Changing a nanobody against a PDEase domain, step by step

The target is a PDEase domain-containing protein from Euteleostomi: MLMTACDLSAITKPWPIQQRIAELVAAEFFDQGDKERRELNIEPADLMNREKKNKIPSMQVGFIDAICLQLYEALARVSPDCSPLLDGCRHNRQKWQALAEQQDTLVNGAGGPAPRS

The starting nanobody, numbered sequentially rather than by an antibody scheme: QLQLVESGGGLVQPGGSLRLSCAASGFTIDDSLMAWVRQPHGKGLEYIATILAPLGLLWYSDSVKGRFTISRDNAKNTLYLQMNSLKPEDTAMYYCARLRIHGVFPLFDYKGQGTQVTVSS

A model of the two together, with the target as the first chain:
């Protein structure tokens, strides 16, 4: 179980580091998805689909809510020394949420102050 | 080799109950990160309930909290979702999934075929 917390620890890193990790891993996933489309003639899963990278921020918010926060909230409850990990996770959720809202604006607005609907 | 098979879906009236099952083979749910996710027609997947099995941590989305209960039977290697007080907006295809983490991203490395739940009067 400590291994699961360690495996997720990137979600608690300062935003510039998390963003860099996300960029590197997404690039690997997109290359794999391109190969699947080209060599296997299949549409890749959303996370490996270069054409759906604008959905990554909202997918990350859902993942953080469903998995990461539950783990780090539990850790912080039993050990207050783990509170910085929880704080880092919350900060990164805020950043992903802002990007998700920015992506919604770009999709719905054609460069103007477009209303949502 | 590795499989997740969902069952227990069907048509129910509002206020009714269903119990979904997810039988796992080829791996042990007791040491896995498992989720129930659903996909309403024409919409994306949403997390409904999760279990970090080794820690015994459970999570429910606000849309189902108090109505749905995730549980497991380790002897049968089976995950369950008890759904009570069903509403029409619970209508969706329901999937059981195992998650893995790669970098900062979740992967559904196994997901079943799904079981349809339809709540209609």
């Amino acid at each position: 179980m400590l291994m699961t917390a360690c495996d997720l620890s990137a979600i608690t890193k300062p935003w510039p580091i998390q963003q860099r990790i996300a960029e590197l891993v997404a690039a690997e996933f997109f290359d794999q998805g391109d190969k699947e489309r080209r060599e296997l003639n299949i549409e890749p899963a959303d996370l490996m689909n270069r054409e759906k990278k604008n959905k990554i921020p909202s997918m990350q918010v859902g993942f953080i809510d469903a998995i990461c926060l539950q783990l780090y909230e539990a850790l912080a409850r039993v050990s207050p020394d783990c509170s910085p990990l929880l704080d880092g996770c919350r900060h990164n959720r805020q950043k992903w949420q802002a990007l998700a809202e920015q992506q919604d604006t770009l999709v719905n607005g054609a460069g103007g102050p477009a209303p949502r609907s | 080799q590795l499989q997740l098979v969902e069952s227990g879906g069907g048509l129910v009236q509002p206020g009714g109950s269903l119990r979904l099952s997810c039988a796992a083979s080829g791996f042990t749910i007791d040491d896995s990160l498992m989720a129930w996710v659903r996909q309403p027609h024409g919409k994306g997947l949403e997390y409904i309930a999760t279990i970090l099995a080794p820690l015994g941590l459970l999570w429910y989305s606000d849309s189902v909290k108090g109505r749905f209960t995730i549980s497991r039977d380790n002897a049968k290697n089976t995950l369950y979702l008890q759904m009570n007080s069903l509403k029409p907006e619970d209508t969706a295809m329901y999937y059981c999934a195992r998650l893995r983490i790669h970098g900062v991203f979740p992967l559904f490395d196994y997901k079943g075929q799904g079981t349809q739940v339809t709540v209609s009067s």

Every structure and outcome here is a computed prediction, not a laboratory measurement.

What does F105V do to the binder, whose F105 rests against target A22, V25, A26, F29, L47, I56 and Q60?

Prediction: Predicted affinity decreases sharply, and the nanobody can no longer be placed reliably. Valine is probably too small for this broad, mostly hydrophobic pocket.

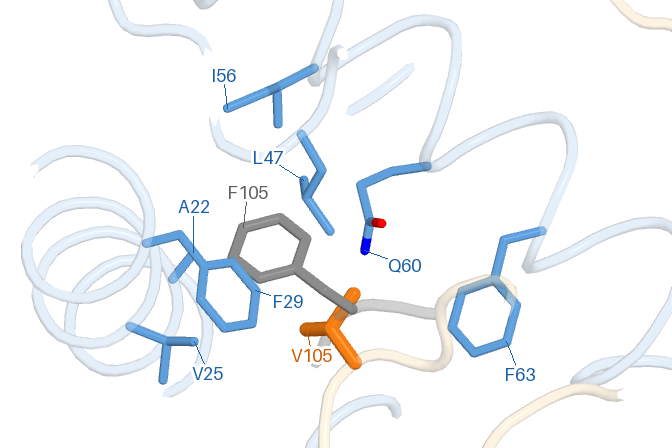
F105V overlaid on the parent's pose, with the old side chain gray, the new one orange and target residues including V25, F29 and L47 blue. Only one of the repeated predictions is pictured each time, with dashes for its possible hydrogen bonds; a bond that most other predictions lack is treated as absent in the text.

What about H102W, where the binder's histidine lies against target F29?

Prediction: The variant scores below the parent sequence. Tryptophan also meets F29, so its larger ring seems to add bulk without finding another partner.

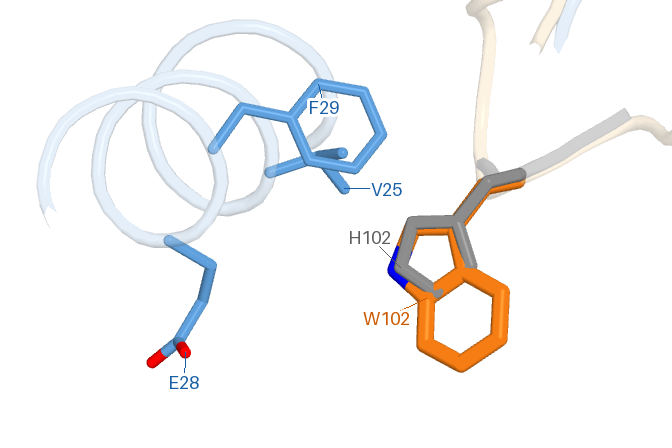
H102W beside target V25, E28 and F29.

How do W59H and P106M fare together? Binder W59 contacts target D65, A66 and Q70 and hydrogen-bonds to the D65 backbone, while binder P106 touches target F63.

Prediction: The pair is disfavored by the calculation. Histidine keeps A66 and hydrogen-bonds to Q70 but loses D65, and methionine adds target I67. Binder Y47 loses target G62 and F63, and binder T50 loses its packing against A66, so disturbed neighbors may outweigh the gains.

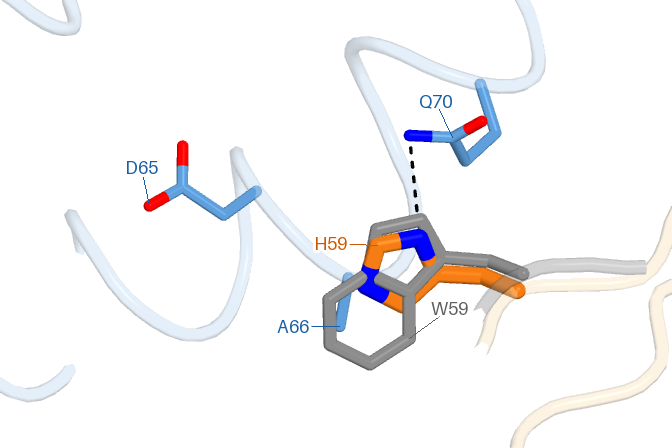
W59H with target D65, A66 and Q70.

What happens when L52V shortens the binder leucine that touches target L71?

Prediction: Predicted affinity is about the same, and the parent sequence stays. Valine has no stable partner. Elsewhere, binder H102 gains target V25 while binder L33 loses target I67, shifts that may balance out.

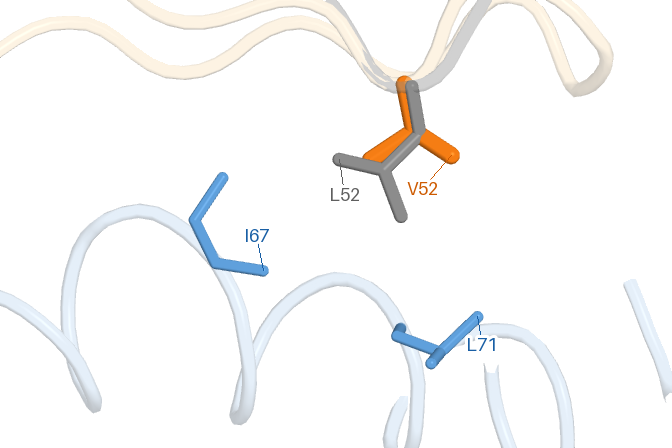
L52V near target I67 and L71.

What if L55M accompanies F105L? Binder L55 touches target M1, and F105 fills the pocket around target V25 and F29.

Prediction: Predicted affinity is lower. Methionine adds target T4 and L71, but leucine at 105 falls short of target A22, I56 and Q60. An underfilled pocket is the likely cost, though this step cannot separate the changes.

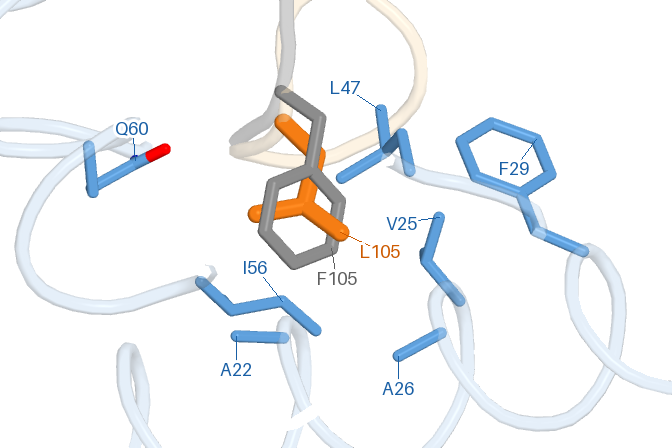
F105L among target A22, V25, F29, I56 and Q60.

What comes of L33I with G103Y? Binder L33 leans on target I67, while G103 only grazes target D7, A10, I21 and V25.

Prediction: Predicted affinity increases, and both changes enter the parent sequence. Tyrosine settles against I21 and V25, plausibly covering hydrophobic helix surface that glycine leaves open. Isoleucine just brushes target T4 and I67. Either change, or both, could be responsible.

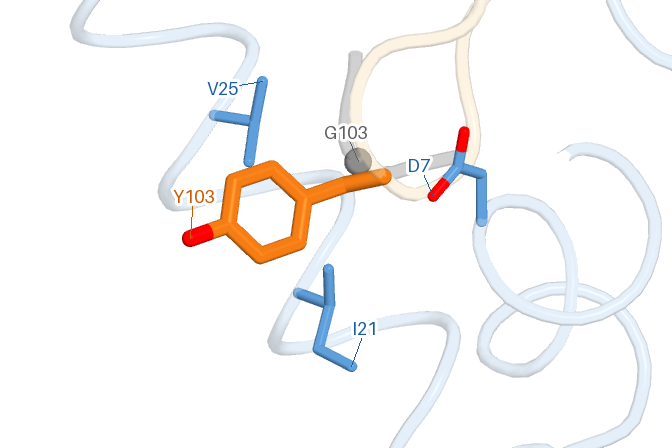
G103Y beside target D7, I21 and V25.

How does the binder respond to L57V, at a leucine that contacts target A74?

Prediction: This step scores above the parent sequence and is carried forward. Valine only skims target Q70 and A74, but binder L52 gains contact with target Q70 and L71. The shorter side chain may let its neighbor sit closer to that helix.

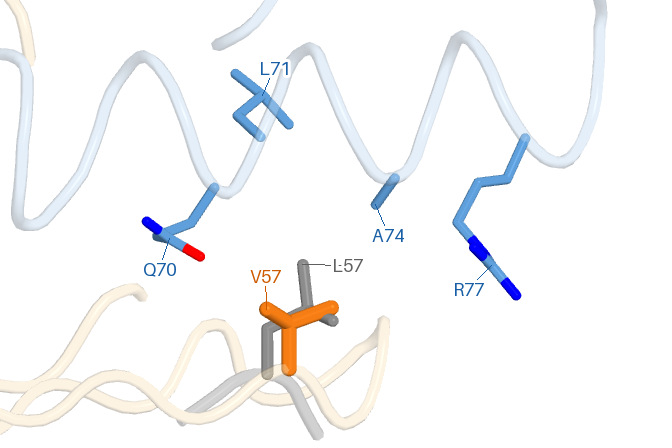
L57V with target Q70, L71, A74 and R77.

What about I33L plus F105H? Binder I33 now rests on target T4 and I67, and F105 still occupies its pocket.

Prediction: The calculation strongly disfavors the pair and finds no dependable binding position. A more polar ring probably suits the greasy pocket poorly, although I33L may contribute.

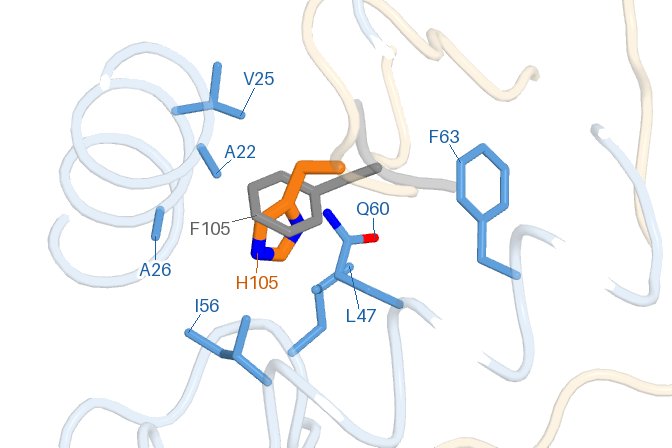
F105H among target A22, V25, L47 and Q60.

And I33L alone, at that same contact with target T4 and I67?

Prediction: Predicted affinity decreases. Leucine holds no consistent contact with the target, suggesting that isoleucine, which branches nearer the backbone, fits this spot better.

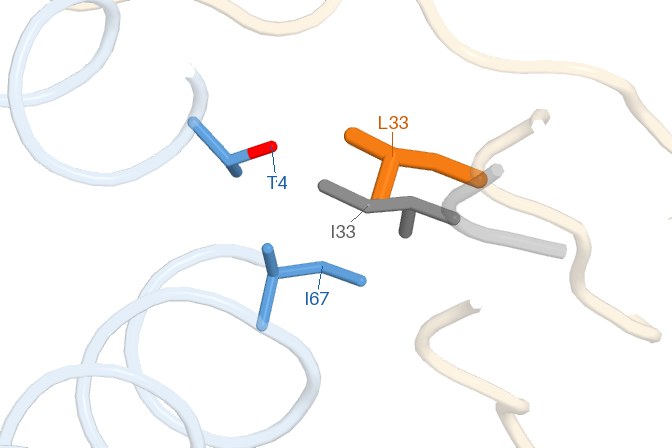
I33L beside target T4 and I67.

What does L58A do, given that binder L58 only brushes target Q70?

Prediction: The change is predicted to be very harmful, leaving no reliable pose. Target contacts do not explain this; the leucine may support the nanobody's own structure.

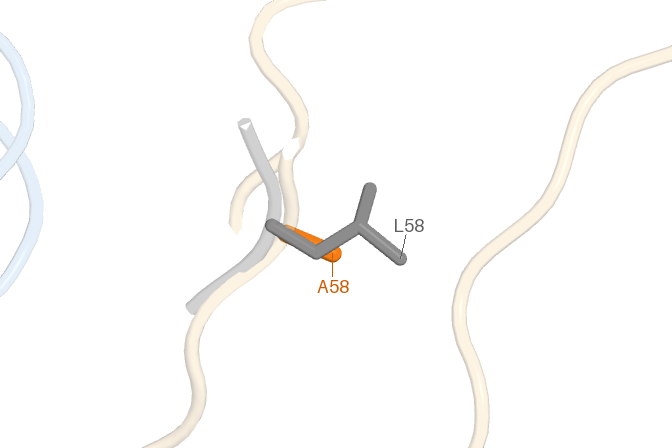
L58A overlaid on the parent's pose, with no target residue close enough to draw.

How does P54V combine with F105G? Binder P54 touches target M1, while F105 spans the pocket from target A22 to Q60.

Prediction: Predicted affinity is far lower, and the complex becomes uncertain. Glycine would leave the pocket empty, a likely cause given F105V. The effect of P54V is unresolved.

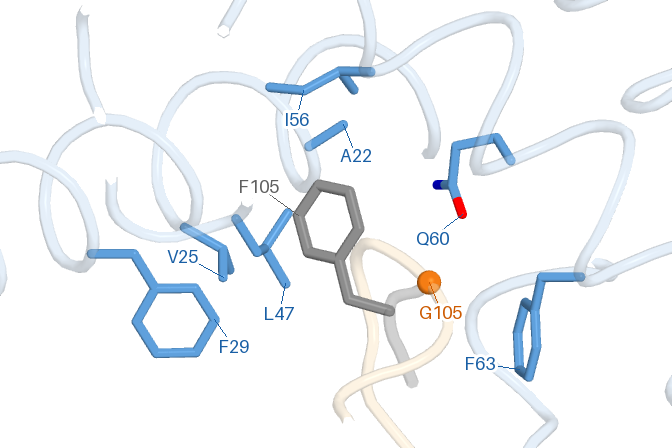
F105G among target V25, F29, L47 and I56.

What follows from T50V? Binder T50 sits against target A66 and hydrogen-bonds to its backbone.

Prediction: The variant scores far below the parent sequence. Valine touches target I67 instead, and target Q70 trades binder L52 for L58. Valine resembles threonine in shape but lacks its hydroxyl, which points to the lost hydrogen bond.

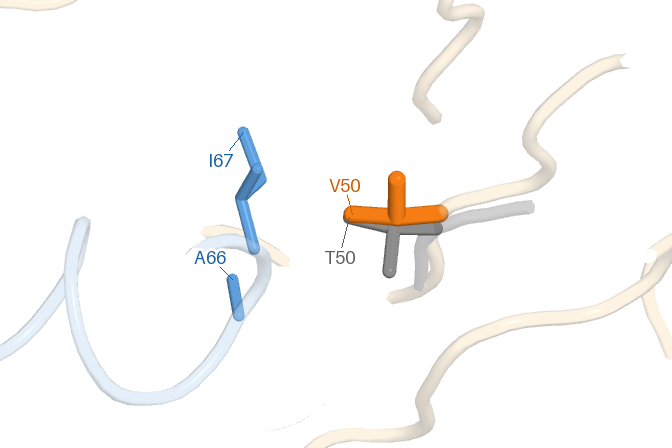
T50V beside target A66 and I67.

What if Y103G comes with P106V? Binder Y103 covers target I21 and V25, and P106 now contacts target L47 and F63.

Prediction: Predicted affinity decreases steeply. Glycine merely grazes target D7 and A10, and valine keeps only F63. Binder Y47 and P54 also lose contacts, while L52 exchanges target Q70 for I67. Reduced hydrophobic packing probably loosens the wider fit.

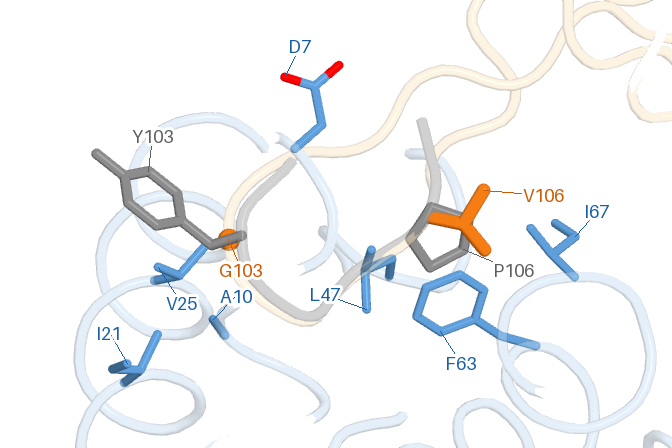
Y103G and P106V with target I21, V25, L47 and F63.

And Y103G with L107E, changing both that tyrosine and the binder leucine against target F29?

Prediction: This pair is strongly disfavored by the calculation. Glycine makes only glancing contacts, and glutamate finds no lasting partner. Losing the ring and placing a charge near hydrophobic F29 could each contribute.

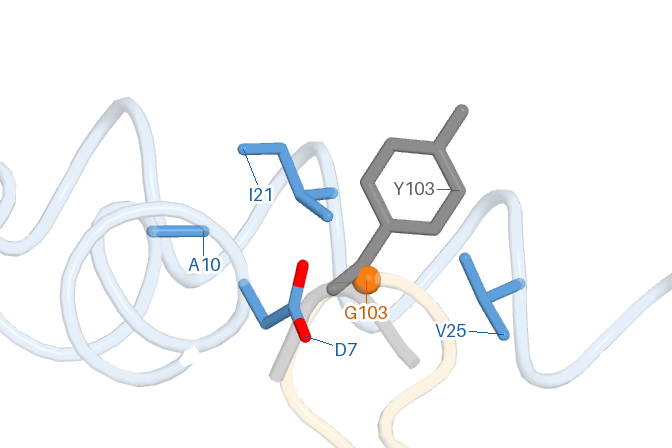
Y103G near target D7, A10, I21 and V25.

What about I33L with P106V, where binder I33 meets target T4 and I67, and P106 meets target L47 and F63?

Prediction: Predicted affinity is lower. Leucine keeps only I67, and valine only F63. Since I33L is disfavored alone, the share due to P106V is unclear. The larger drop when P106V accompanies Y103G suggests that the tyrosine matters.

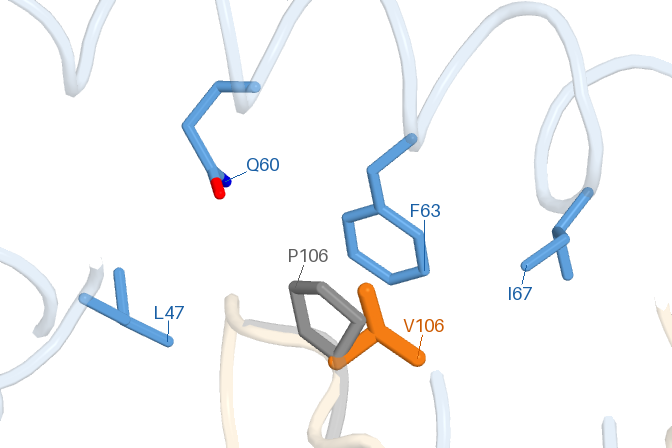
P106V with target L47, Q60, F63 and I67.

How do P54G and V104L fare? Binder P54 touches target M1, while V104 nestles among target A10, Q18, I21 and A22, its backbone hydrogen-bonded to target Q60.

Prediction: Together they are predicted to be very harmful. Glycine loses M1, while leucine keeps valine's contacts. Binder L52 loses target Q70 and L71, and binder F105 loses target A26, though binder L58 gains Q70. A floppier loop at 54 or crowding at 104 might shift the nanobody.

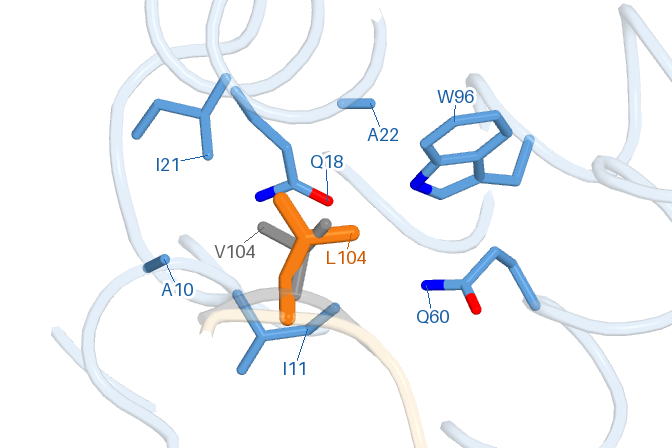
V104L among target A10, Q18, I21, A22 and Q60.

The best design carries L33I, L57V and G103Y, scores above the start and has a confidently predicted interface: QLQLVESGGGLVQPGGSLRLSCAASGFTIDDSIMAWVRQPHGKGLEYIATILAPLGVLWYSDSVKGRFTISRDNAKNTLYLQMNSLKPEDTAMYYCARLRIHYVFPLFDYKGQGTQVTVSS

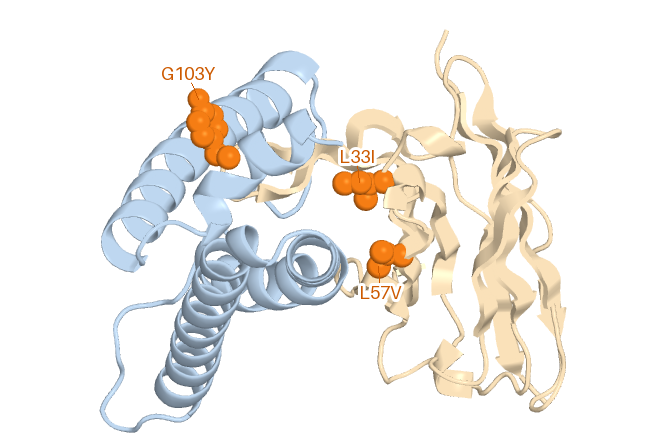
The final complex, with the target pale blue, the binder pale orange and side chains that differ from the start as orange spheres.

Against this target, the predictions favor a largely hydrophobic binder surface. Phenylalanine at 105 fills the pocket around target V25, F29, L47 and I56, and tyrosine at 103 appears to extend that coverage toward target I21. Nearby, the best design retains binder H102, V104, P106 and L107, though the last three are only changed in pairs.

Along the target helix bearing A66 and L71, the calculation favors threonine at binder position 50 for its hydrogen bond, isoleucine at 33 and the compact valine at 57, with binder Y47 and W59 supplying aromatic packing. It argues against smaller or more polar residues at 105, tryptophan at 102, removing the hydroxyl at 50, and trimming L58 to alanine, even though that leucine hardly meets the target.